Engineer: The target is a NIPSNAP family containing protein from Actinomycetes: MITCVVEYVIDPAKIEAFERFGRRWMELVDRHGGTHHGYFLPSEGASDKALALFSFPSLAAYEEYRTLFGKDPEFIEADRIRDESGCVLRYERTFMRPLLPDAP

The starting antibody Fv, numbered sequentially along each chain, is: VH: QVQLQQSGAELARPGASVKLSCKASGYTSTSATDSWVKQRTGQGLEWIGENYLSLGKTYHNEKFRGKATLTADKSSSTAYVQLSSLTSEDSAVYFCARYEVPPYKGYWGQGTLVTVSA VL: DVLMTQTPLSLPVSLGDQASISCRSSQSLEHPDGDNGLEWYLQKPGQSPKLLIYKASNRYSGVPDRFSGSGSGTDFTLKISRVEAEDLGVYYCFQNFLAPSTFGGGTKLEIK

Predicted complex (target, then binder):
Amino acid sequence: MITCVVEYVIDPAKIEAFERFGRRWMELVDRHGGTHHGYFLPSEGASDKALALFSFPSLAAYEEYRTLFGKDPEFIEADRIRDESGCVLRYERTFMRPLLPDAP
Amino acid sequence: QVQLQQSGAELARPGASVKLSCKASGYTSTSATDSWVKQRTGQGLEWIGENYLSLGKTYHNEKFRGKATLTADKSSSTAYVQLSSLTSEDSAVYFCARYEVPPYKGYWGQGTLVTVSA
Amino acid sequence: DVLMTQTPLSLPVSLGDQASISCRSSQSLEHPDGDNGLEWYLQKPGQSPKLLIYKASNRYSGVPDRFSGSGSGTDFTLKISRVEAEDLGVYYCFQNFLAPSTFGGGTKLEIK
Repeated sequence: MITCVVEYVIDPAKIEAFERFGRRWMELVDRHGGTHHGYFLPSEGASDKALALFSFPSLAAYEEYRTLFGKDPEFIEADRIRDESGCVLRYERTFMRPLLPDAP
Repeated sequence: QVQLQQSGAELARPGASVKLSCKASGYTSTSATDSWVKQRTGQGLEWIGENYLSLGKTYHNEKFRGKATLTADKSSSTAYVQLSSLTSEDSAVYFCARYEVPPYKGYWGQGTLVTVSA
Repeated sequence: DVLMTQTPLSLPVSLGDQASISCRSSQSLEHPDGDNGLEWYLQKPGQSPKLLIYKASNRYSGVPDRFSGSGSGTDFTLKISRVEAEDLGVYYCFQNFLAPSTFGGGTKLEIK
């Protein structure tokens, strides 16, 4: 299991577009071999920072999923929300090994 | 190591259909795509489409919509392309290729010659 | 569709020469992860294409280190530092980032 952590710098004036982008992307990850853990939006403190976390069973599953970004119509449409609005100014991805509490 | 073995040469008449096969052996990854490429004699390479084996998604070059249908049989590790309504323009060598990640690995079959003549 | 333009179309060389082949795409091939969906292939007469370079700059397993790929975005280059007889054939660039995936027109590397 590998977890991708995406750190966003967003335009606060475009938060509604960022929310639409995030909702679409959560669905796409869940339907294409991953598990999305959610988007975390500004509340207190910095107004321009957001975080998204999602996991794949392996790096191979992630690498396959990422090849869809320029090919699959649903991924392309989701990217259009981000690109046309300008809601994301920059982002950074880090791959981490999850250490999770034991399931009840 | 994956090895791709393609079916034998096809001689067909205009208007017929043929189904080409590409059998993969020595599988070590489930995250792979199978692609098909056309090459007419003395010409370059054309991408026909690809099938995502684990995800079950297929993407086609629109030039081949209605001409080429990509399918697969996961139990036999065999990819197929069916070429319909054949014309002389379909006479070519057809290659299958498999891409596996990670590590990035690209395997190609030996090619299948299709000849369409009256 | 992404247009892939290769130059030159024919590249006559002497053995031992350096060779350089250019590939230009009509759209950026850079993935959001920062790598580029560009590959280089060599096809010898009567053979299937063989992968040389993937993700613009990574040599495929077993490919000699005299082959190197570079570039990003829309401009890519394949270099052969010292051409050997086994390097002769047609070189193709290929983008596998945007559907439909597309090949360049090819560059024939041949003896002067």

Analyst: Every structure and effect on binding here is computed, not measured.

Engineer: What does VL N96K/L98M/A99L do? N96 hydrogen-bonds to target K71, L98 rests on target G70, and A99 touches both.

Analyst: Predicted affinity is about unchanged, so the starting design remains the reference. The hydrogen bond to K71 and a backbone bond to G70 disappear, while VL F97 settles against G70, perhaps compensating.

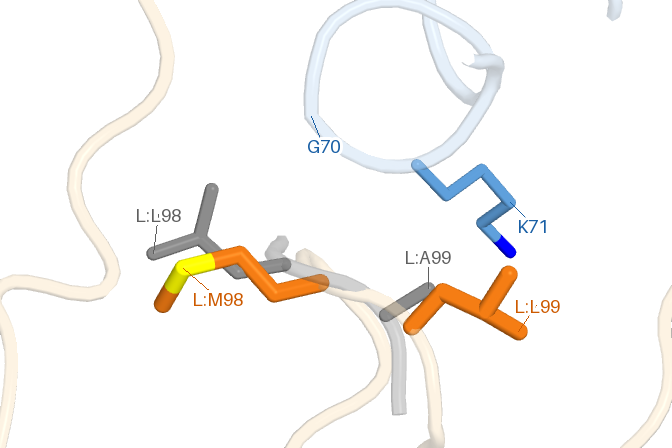
VL A99L and L98M beside target G70 and K71, with old side chains gray, new ones orange and target residues blue. Each close-up shows one of several predicted models, with close polar atoms joined by dashes; the discussion ignores those that don't recur across predictions.

Engineer: And VH L55F with VL S101R? The leucine lies against target H32 and E64, and the serine grazes target K71.

Analyst: That variant scores below the reference. The phenylalanine adds contact with target Y65 and L68, but the arginine puts positive charge beside K71, which loses its hydrogen bond with VL N96. Repulsion may outweigh the added packing.

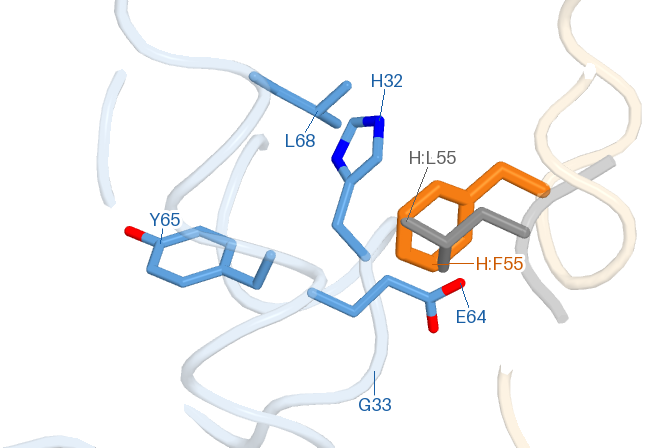
VH L55F among target H32, E64, Y65 and L68.

Engineer: What about VH E50R/Y59V with VL N96S? All three original residues contact target K71, E50 through a salt bridge. Y59 also meets target L68 and D72.

Analyst: By the model, it is far less likely to bind, and no reliable pose emerges. Replacing the lysine's acidic partner with a positive residue is a plausible cause, though the substitutions cannot be separated.

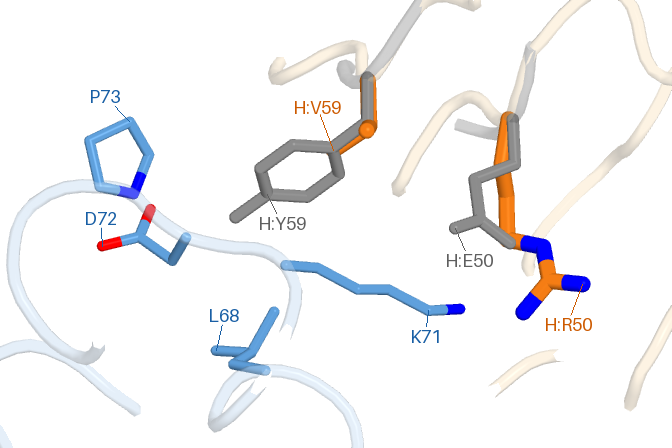
VH Y59V and E50R, laid onto the earlier design's pose, near target L68, K71 and D72.

Engineer: How does VH Y59H with VL H31M/L98S fare? Y59 hydrogen-bonds to target D72, H31 bonds to target R66 and touches F69, and L98 contacts target G70.

Analyst: Predicted affinity is lower. The new histidine keeps the D72 bond but leaves target L68, while methionine loses F69 and cannot reproduce the R66 hydrogen bonds. Either loss could matter.

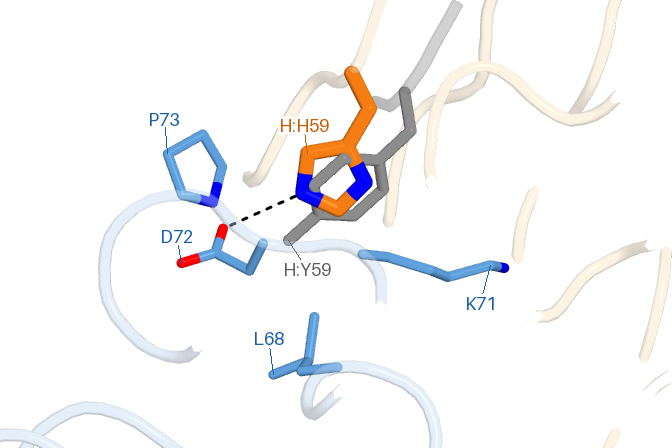
VH Y59H beside target L68, K71 and D72.

Engineer: Suppose the substitutions are VL H31L/S101F, replacing that same histidine at target R66 and the serine near target K71.

Analyst: The calculation strongly disfavors them and cannot place the binder with confidence. Leucine has no side-chain hydrogen bonds to offer R66, and phenylalanine might crowd K71, but both explanations are conjecture.

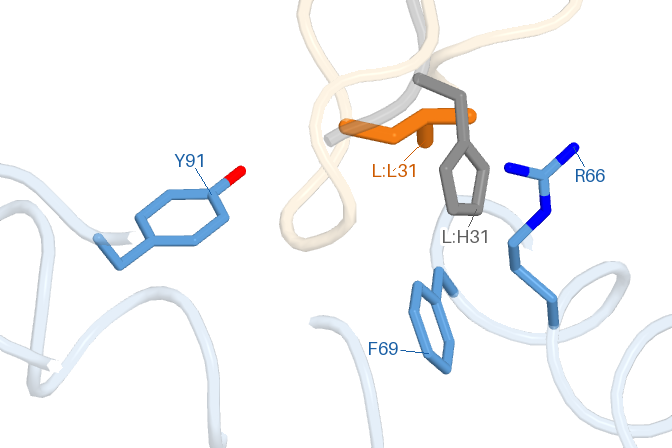
VL H31L with target R66, F69 and Y91.

Engineer: Next is VH A32L/Y52F with VL P32E. A32 skims target E64, Y52 contacts target E64 and L68 and hydrogen-bonds to T67, and P32 leans on target F69.

Analyst: This is predicted to weaken binding. Without its hydroxyl, VH position 52 loses the T67 bond. The glutamate pairs with target R82 and R93 but sits near acidic D79, and contacts with target R66 loosen. Those costs seem to exceed the gains.

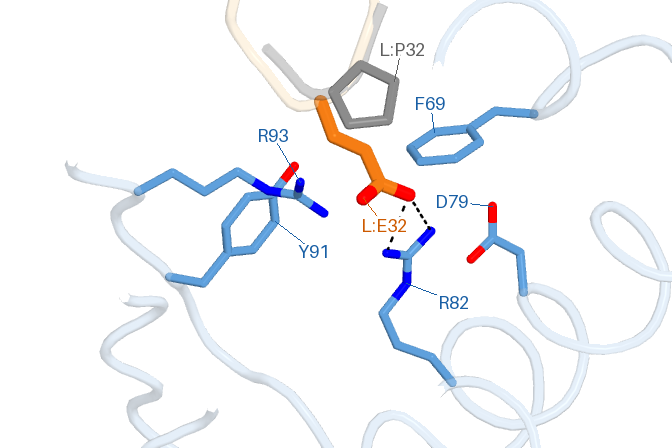
VL P32E among target F69, D79, R82, Y91 and R93.

Engineer: What happens with VH V101A and VL A99S? The valine touches target E63, and A99 meets target K71 and the backbone of G70.

Analyst: Predicted affinity is higher, and this becomes the reference. VH A101 contacts target A60 instead of E63, while VL S99 keeps its predecessor's contacts. These small shifts do not explain the gain.

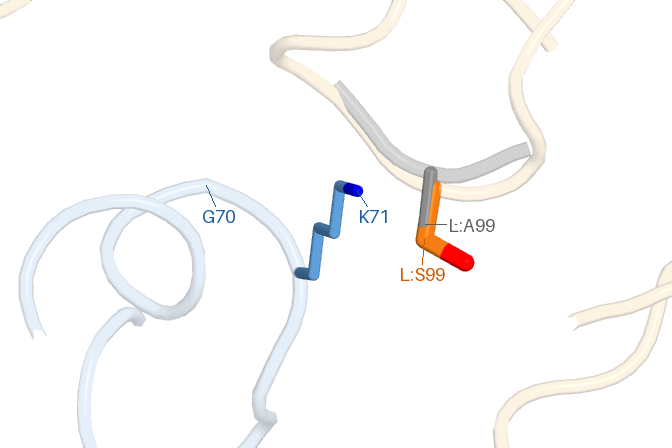
VL A99S next to target G70 and K71.

Engineer: From there, what about VH S31H/A101F? S31 only brushes target A60, A61 and E64, and A101 sits against A60.

Analyst: The calculation favors it, so both substitutions carry forward. Histidine rests on A60 and A61 and hydrogen-bonds to E64. Phenylalanine spreads across target A60, E63, E64 and T67. Together the rings probably cover this helix more fully than the small side chains can.

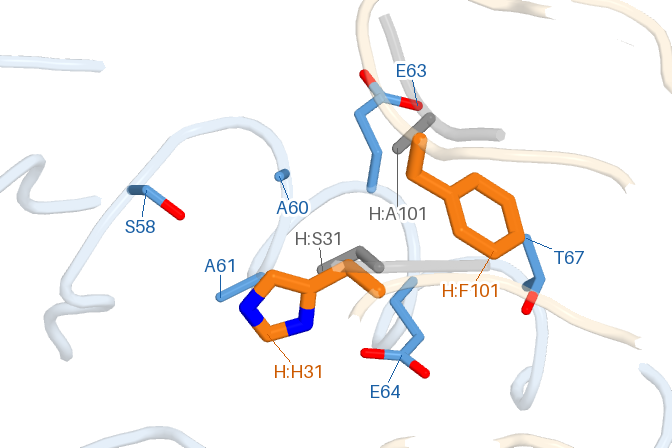
VH S31H and A101F against target A60, A61, E63, E64 and T67.

Engineer: And VH T30N/H31S/Y52Q? T30 is marginally in reach of target E64, H31 has those helix contacts, and Y52 now hydrogen-bonds to target K71 as well as T67.

Analyst: It scores below the reference. Serine retains only target A60, and glutamine keeps T67 and L68 but gives up E64 and K71. New bonds from VH L53 and S54 to E64 apparently cannot replace the rings.

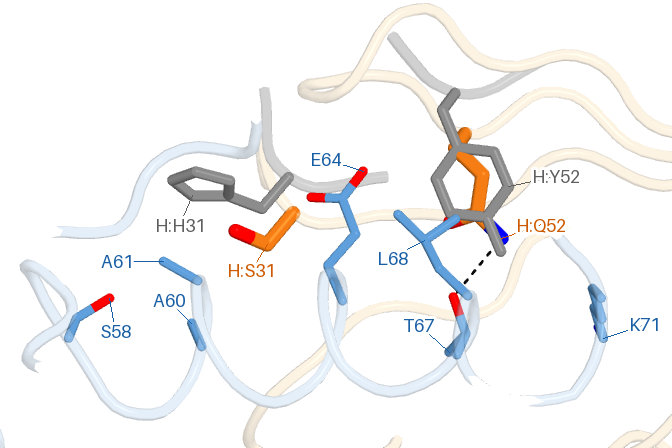
VH Y52Q and H31S near target A60, E64, T67, L68 and K71.

Engineer: What does VL P32R/F97L/S99V give? P32 contacts target F69, F97 lies at the fringe of target T67, G70 and K71, and S99 touches K71.

Analyst: It is predicted to strengthen binding and becomes the reference. Arginine forms salt bridges with target D79 and D83 and lies along Y91 and R82, despite the latter's like charge. The other positions change little in their contacts, so the bridges are the likeliest cause, though no variant isolates them.

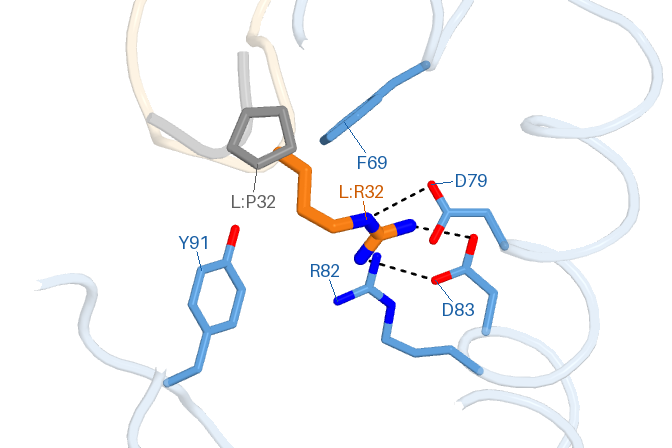
VL P32R among target F69, D79, R82, D83 and Y91.

Engineer: Consider VH Y59N with VL L98N. The tyrosine spans target L68, K71 and D72, and the leucine covers target G70.

Analyst: The model makes this one less likely to bind. VL N98 gains a hydrogen bond to the G70 backbone, but VH N59 hardly reaches even K71. Losing the tyrosine's broad contact probably dominates.

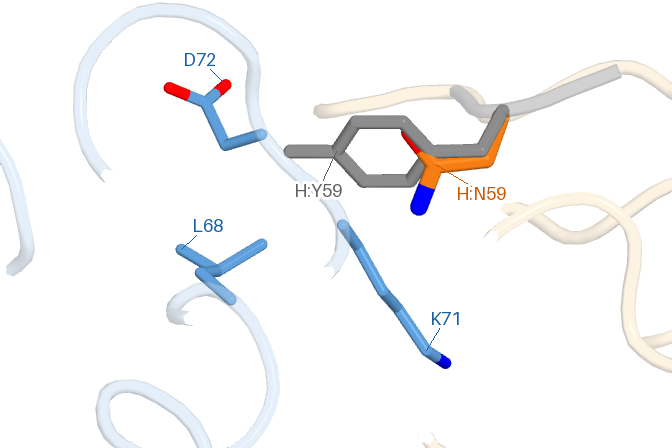
VH Y59N beside target L68, K71 and D72.

Engineer: How about VL D33K/L97W? D33 forms salt bridges with target R66 and R93, while L97 scarcely meets target G70 and K71.

Analyst: Predicted affinity is lower. Tryptophan gains contact with target F69 and G70, but lysine finds no stable partner, and VL H31 lets go of R66. A positive charge likely suits these arginines poorly.

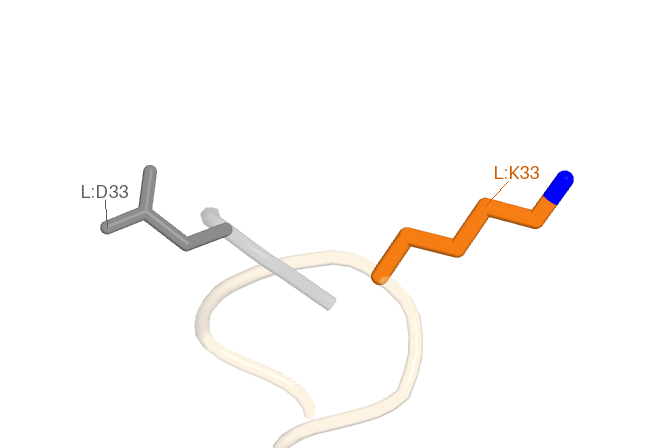
VL D33K, with the old binder laid onto the new pose and no target residue close enough to draw.

Engineer: And VL D33E/N96D? D33 pairs with those same target arginines, and N96 hydrogen-bonds to target K71.

Analyst: It scores level with the reference, which stays. Glutamate preserves both bridges and hydrogen-bonds to target Y62 instead of Y91. VL D96 forms a salt bridge with K71, perhaps adding little because VH E50 already pairs with that lysine.

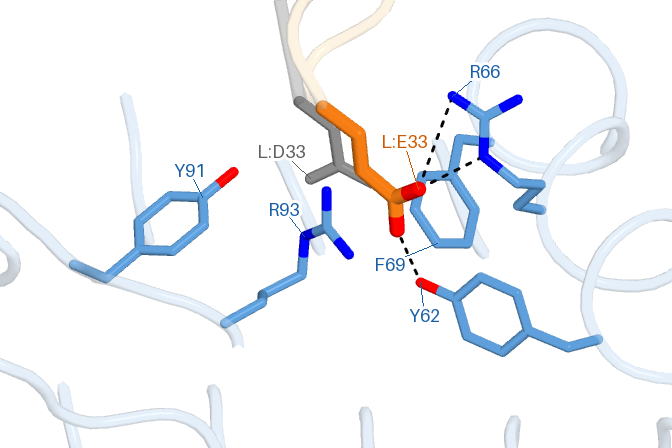
VL D33E among target Y62, R66, Y91 and R93.

Engineer: What of VH Y59L with VL R32K? Y59 contacts target L68, K71 and D72, and R32 bridges target D79 and D83.

Analyst: The calculation disfavors the pair. Leucine holds only K71, and lysine keeps D79 but misses D83. Preserving hydrophobicity or charge seems insufficient when the side chain reaches fewer partners.

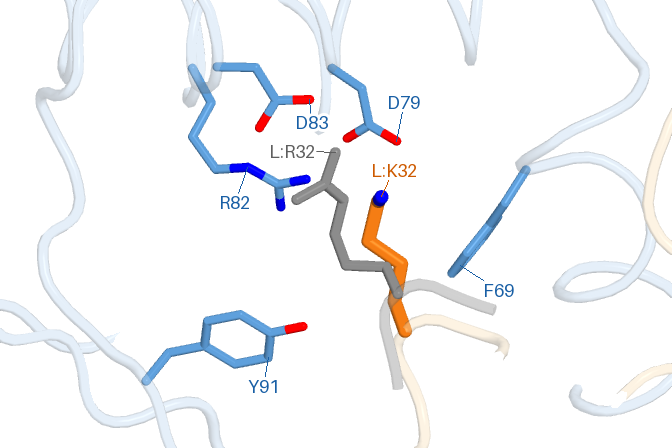
VL R32K near target D79, R82, D83 and Y91.

Engineer: Take VH G106A with VL D33E. The glycine has no lasting target contact, and the aspartate engages target R66, R93 and Y91.

Analyst: Predicted binding is essentially the same, so neither is kept. Alanine stays out of contact, and glutamate again bridges both arginines. This suggests that charge matters more than length at VL 33.

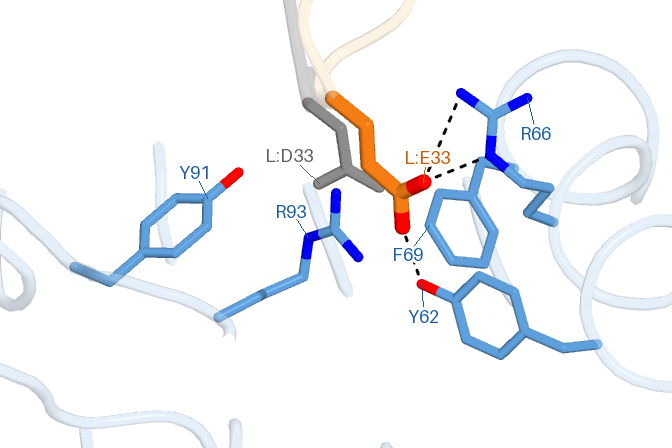
VL D33E beside target Y62, R66, Y91 and R93.

Engineer: What follows from VH Y52K/Y104R? Y52 touches target E64, T67, L68 and K71, and Y104 hydrogen-bonds to target E63.

Analyst: Predicted affinity is much lower. Lysine retains T67 and L68 but brings its charge close to K71, and arginine makes no persistent contact. Repulsion and a looser hold on E63 and E64 probably combine.

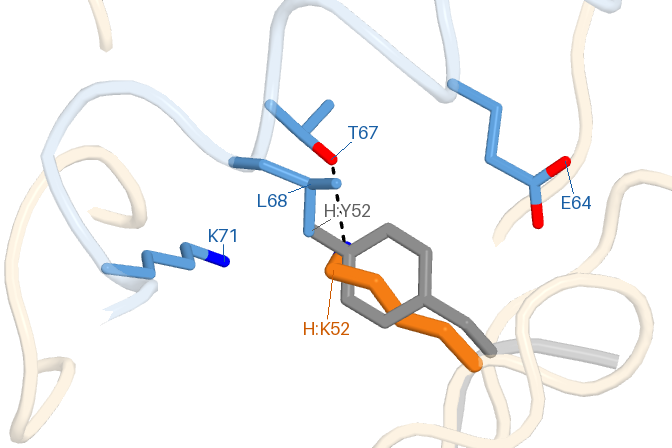
VH Y52K with target E64, T67, L68 and K71.

Engineer: And VH T30N/Y59S with VL N96Q? T30 grazes target E64, Y59 covers target L68, K71 and D72, and N96 bonds to K71.

Analyst: That scores far below the reference. Serine loses nearly all of the tyrosine's contact, glutamine keeps only a backbone bond to K71, and VL R32 loses its bridge to target D83. Weakening both chains' hold on K71 may unsettle the wider interface.

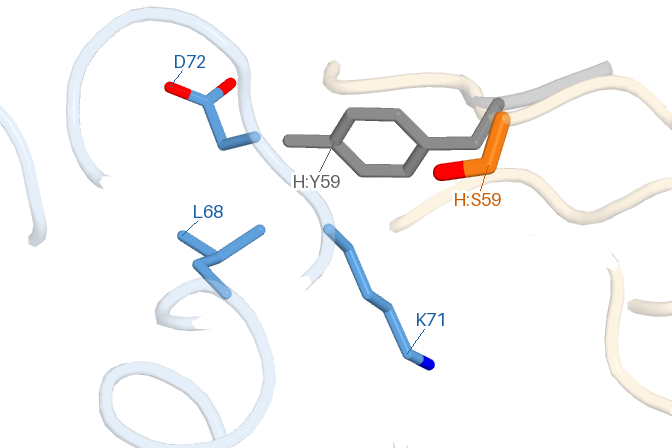
VH Y59S beside target L68, K71 and D72.

Engineer: Which design is best overall?

Analyst: The one carrying VH S31H/V101F and VL P32R/F97L/A99V. It has a confidently modelled interface and far higher predicted affinity than the start: VH: QVQLQQSGAELARPGASVKLSCKASGYTSTHATDSWVKQRTGQGLEWIGENYLSLGKTYHNEKFRGKATLTADKSSSTAYVQLSSLTSEDSAVYFCARYEFPPYKGYWGQGTLVTVSA VL: DVLMTQTPLSLPVSLGDQASISCRSSQSLEHRDGDNGLEWYLQKPGQSPKLLIYKASNRYSGVPDRFSGSGSGTDFTLKISRVEAEDLGVYYCFQNLLVPSTFGGGTKLEIK

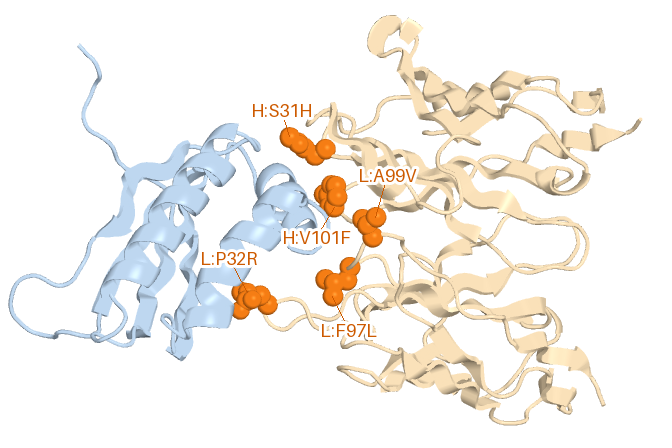
The whole final complex, with the target pale blue, the binder pale orange and side chains that differ from the start as orange spheres.

Engineer: So what does this target want from a binder?

Analyst: The predictions favor rings along the target helix from A60 to L68: histidine at VH 31, phenylalanine at VH 101 and tyrosine at VH 52. Another tyrosine, at VH 59, links that helix to the target loop holding K71 and D72. Every variant replacing either tyrosine scores lower, although always alongside other substitutions.

They also favor locally matched charges. That means arginine at VL 32 for target D79 and D83, either acidic residue at VL 33 for target R66 and R93, and VH E50 for target K71. VL H31 supplies hydrogen bonds to R66 that the hydrophobic replacements cannot, whereas VL 99 appears tolerant.

The things to avoid, by the model, are positive charge at VH 50, VH 52 or VL 101 near target K71, charge reversal at VL 33, and smaller side chains in place of the tyrosines. An added salt bridge or hydrogen bond does not guarantee higher predicted affinity, especially when existing contacts are lost along with it.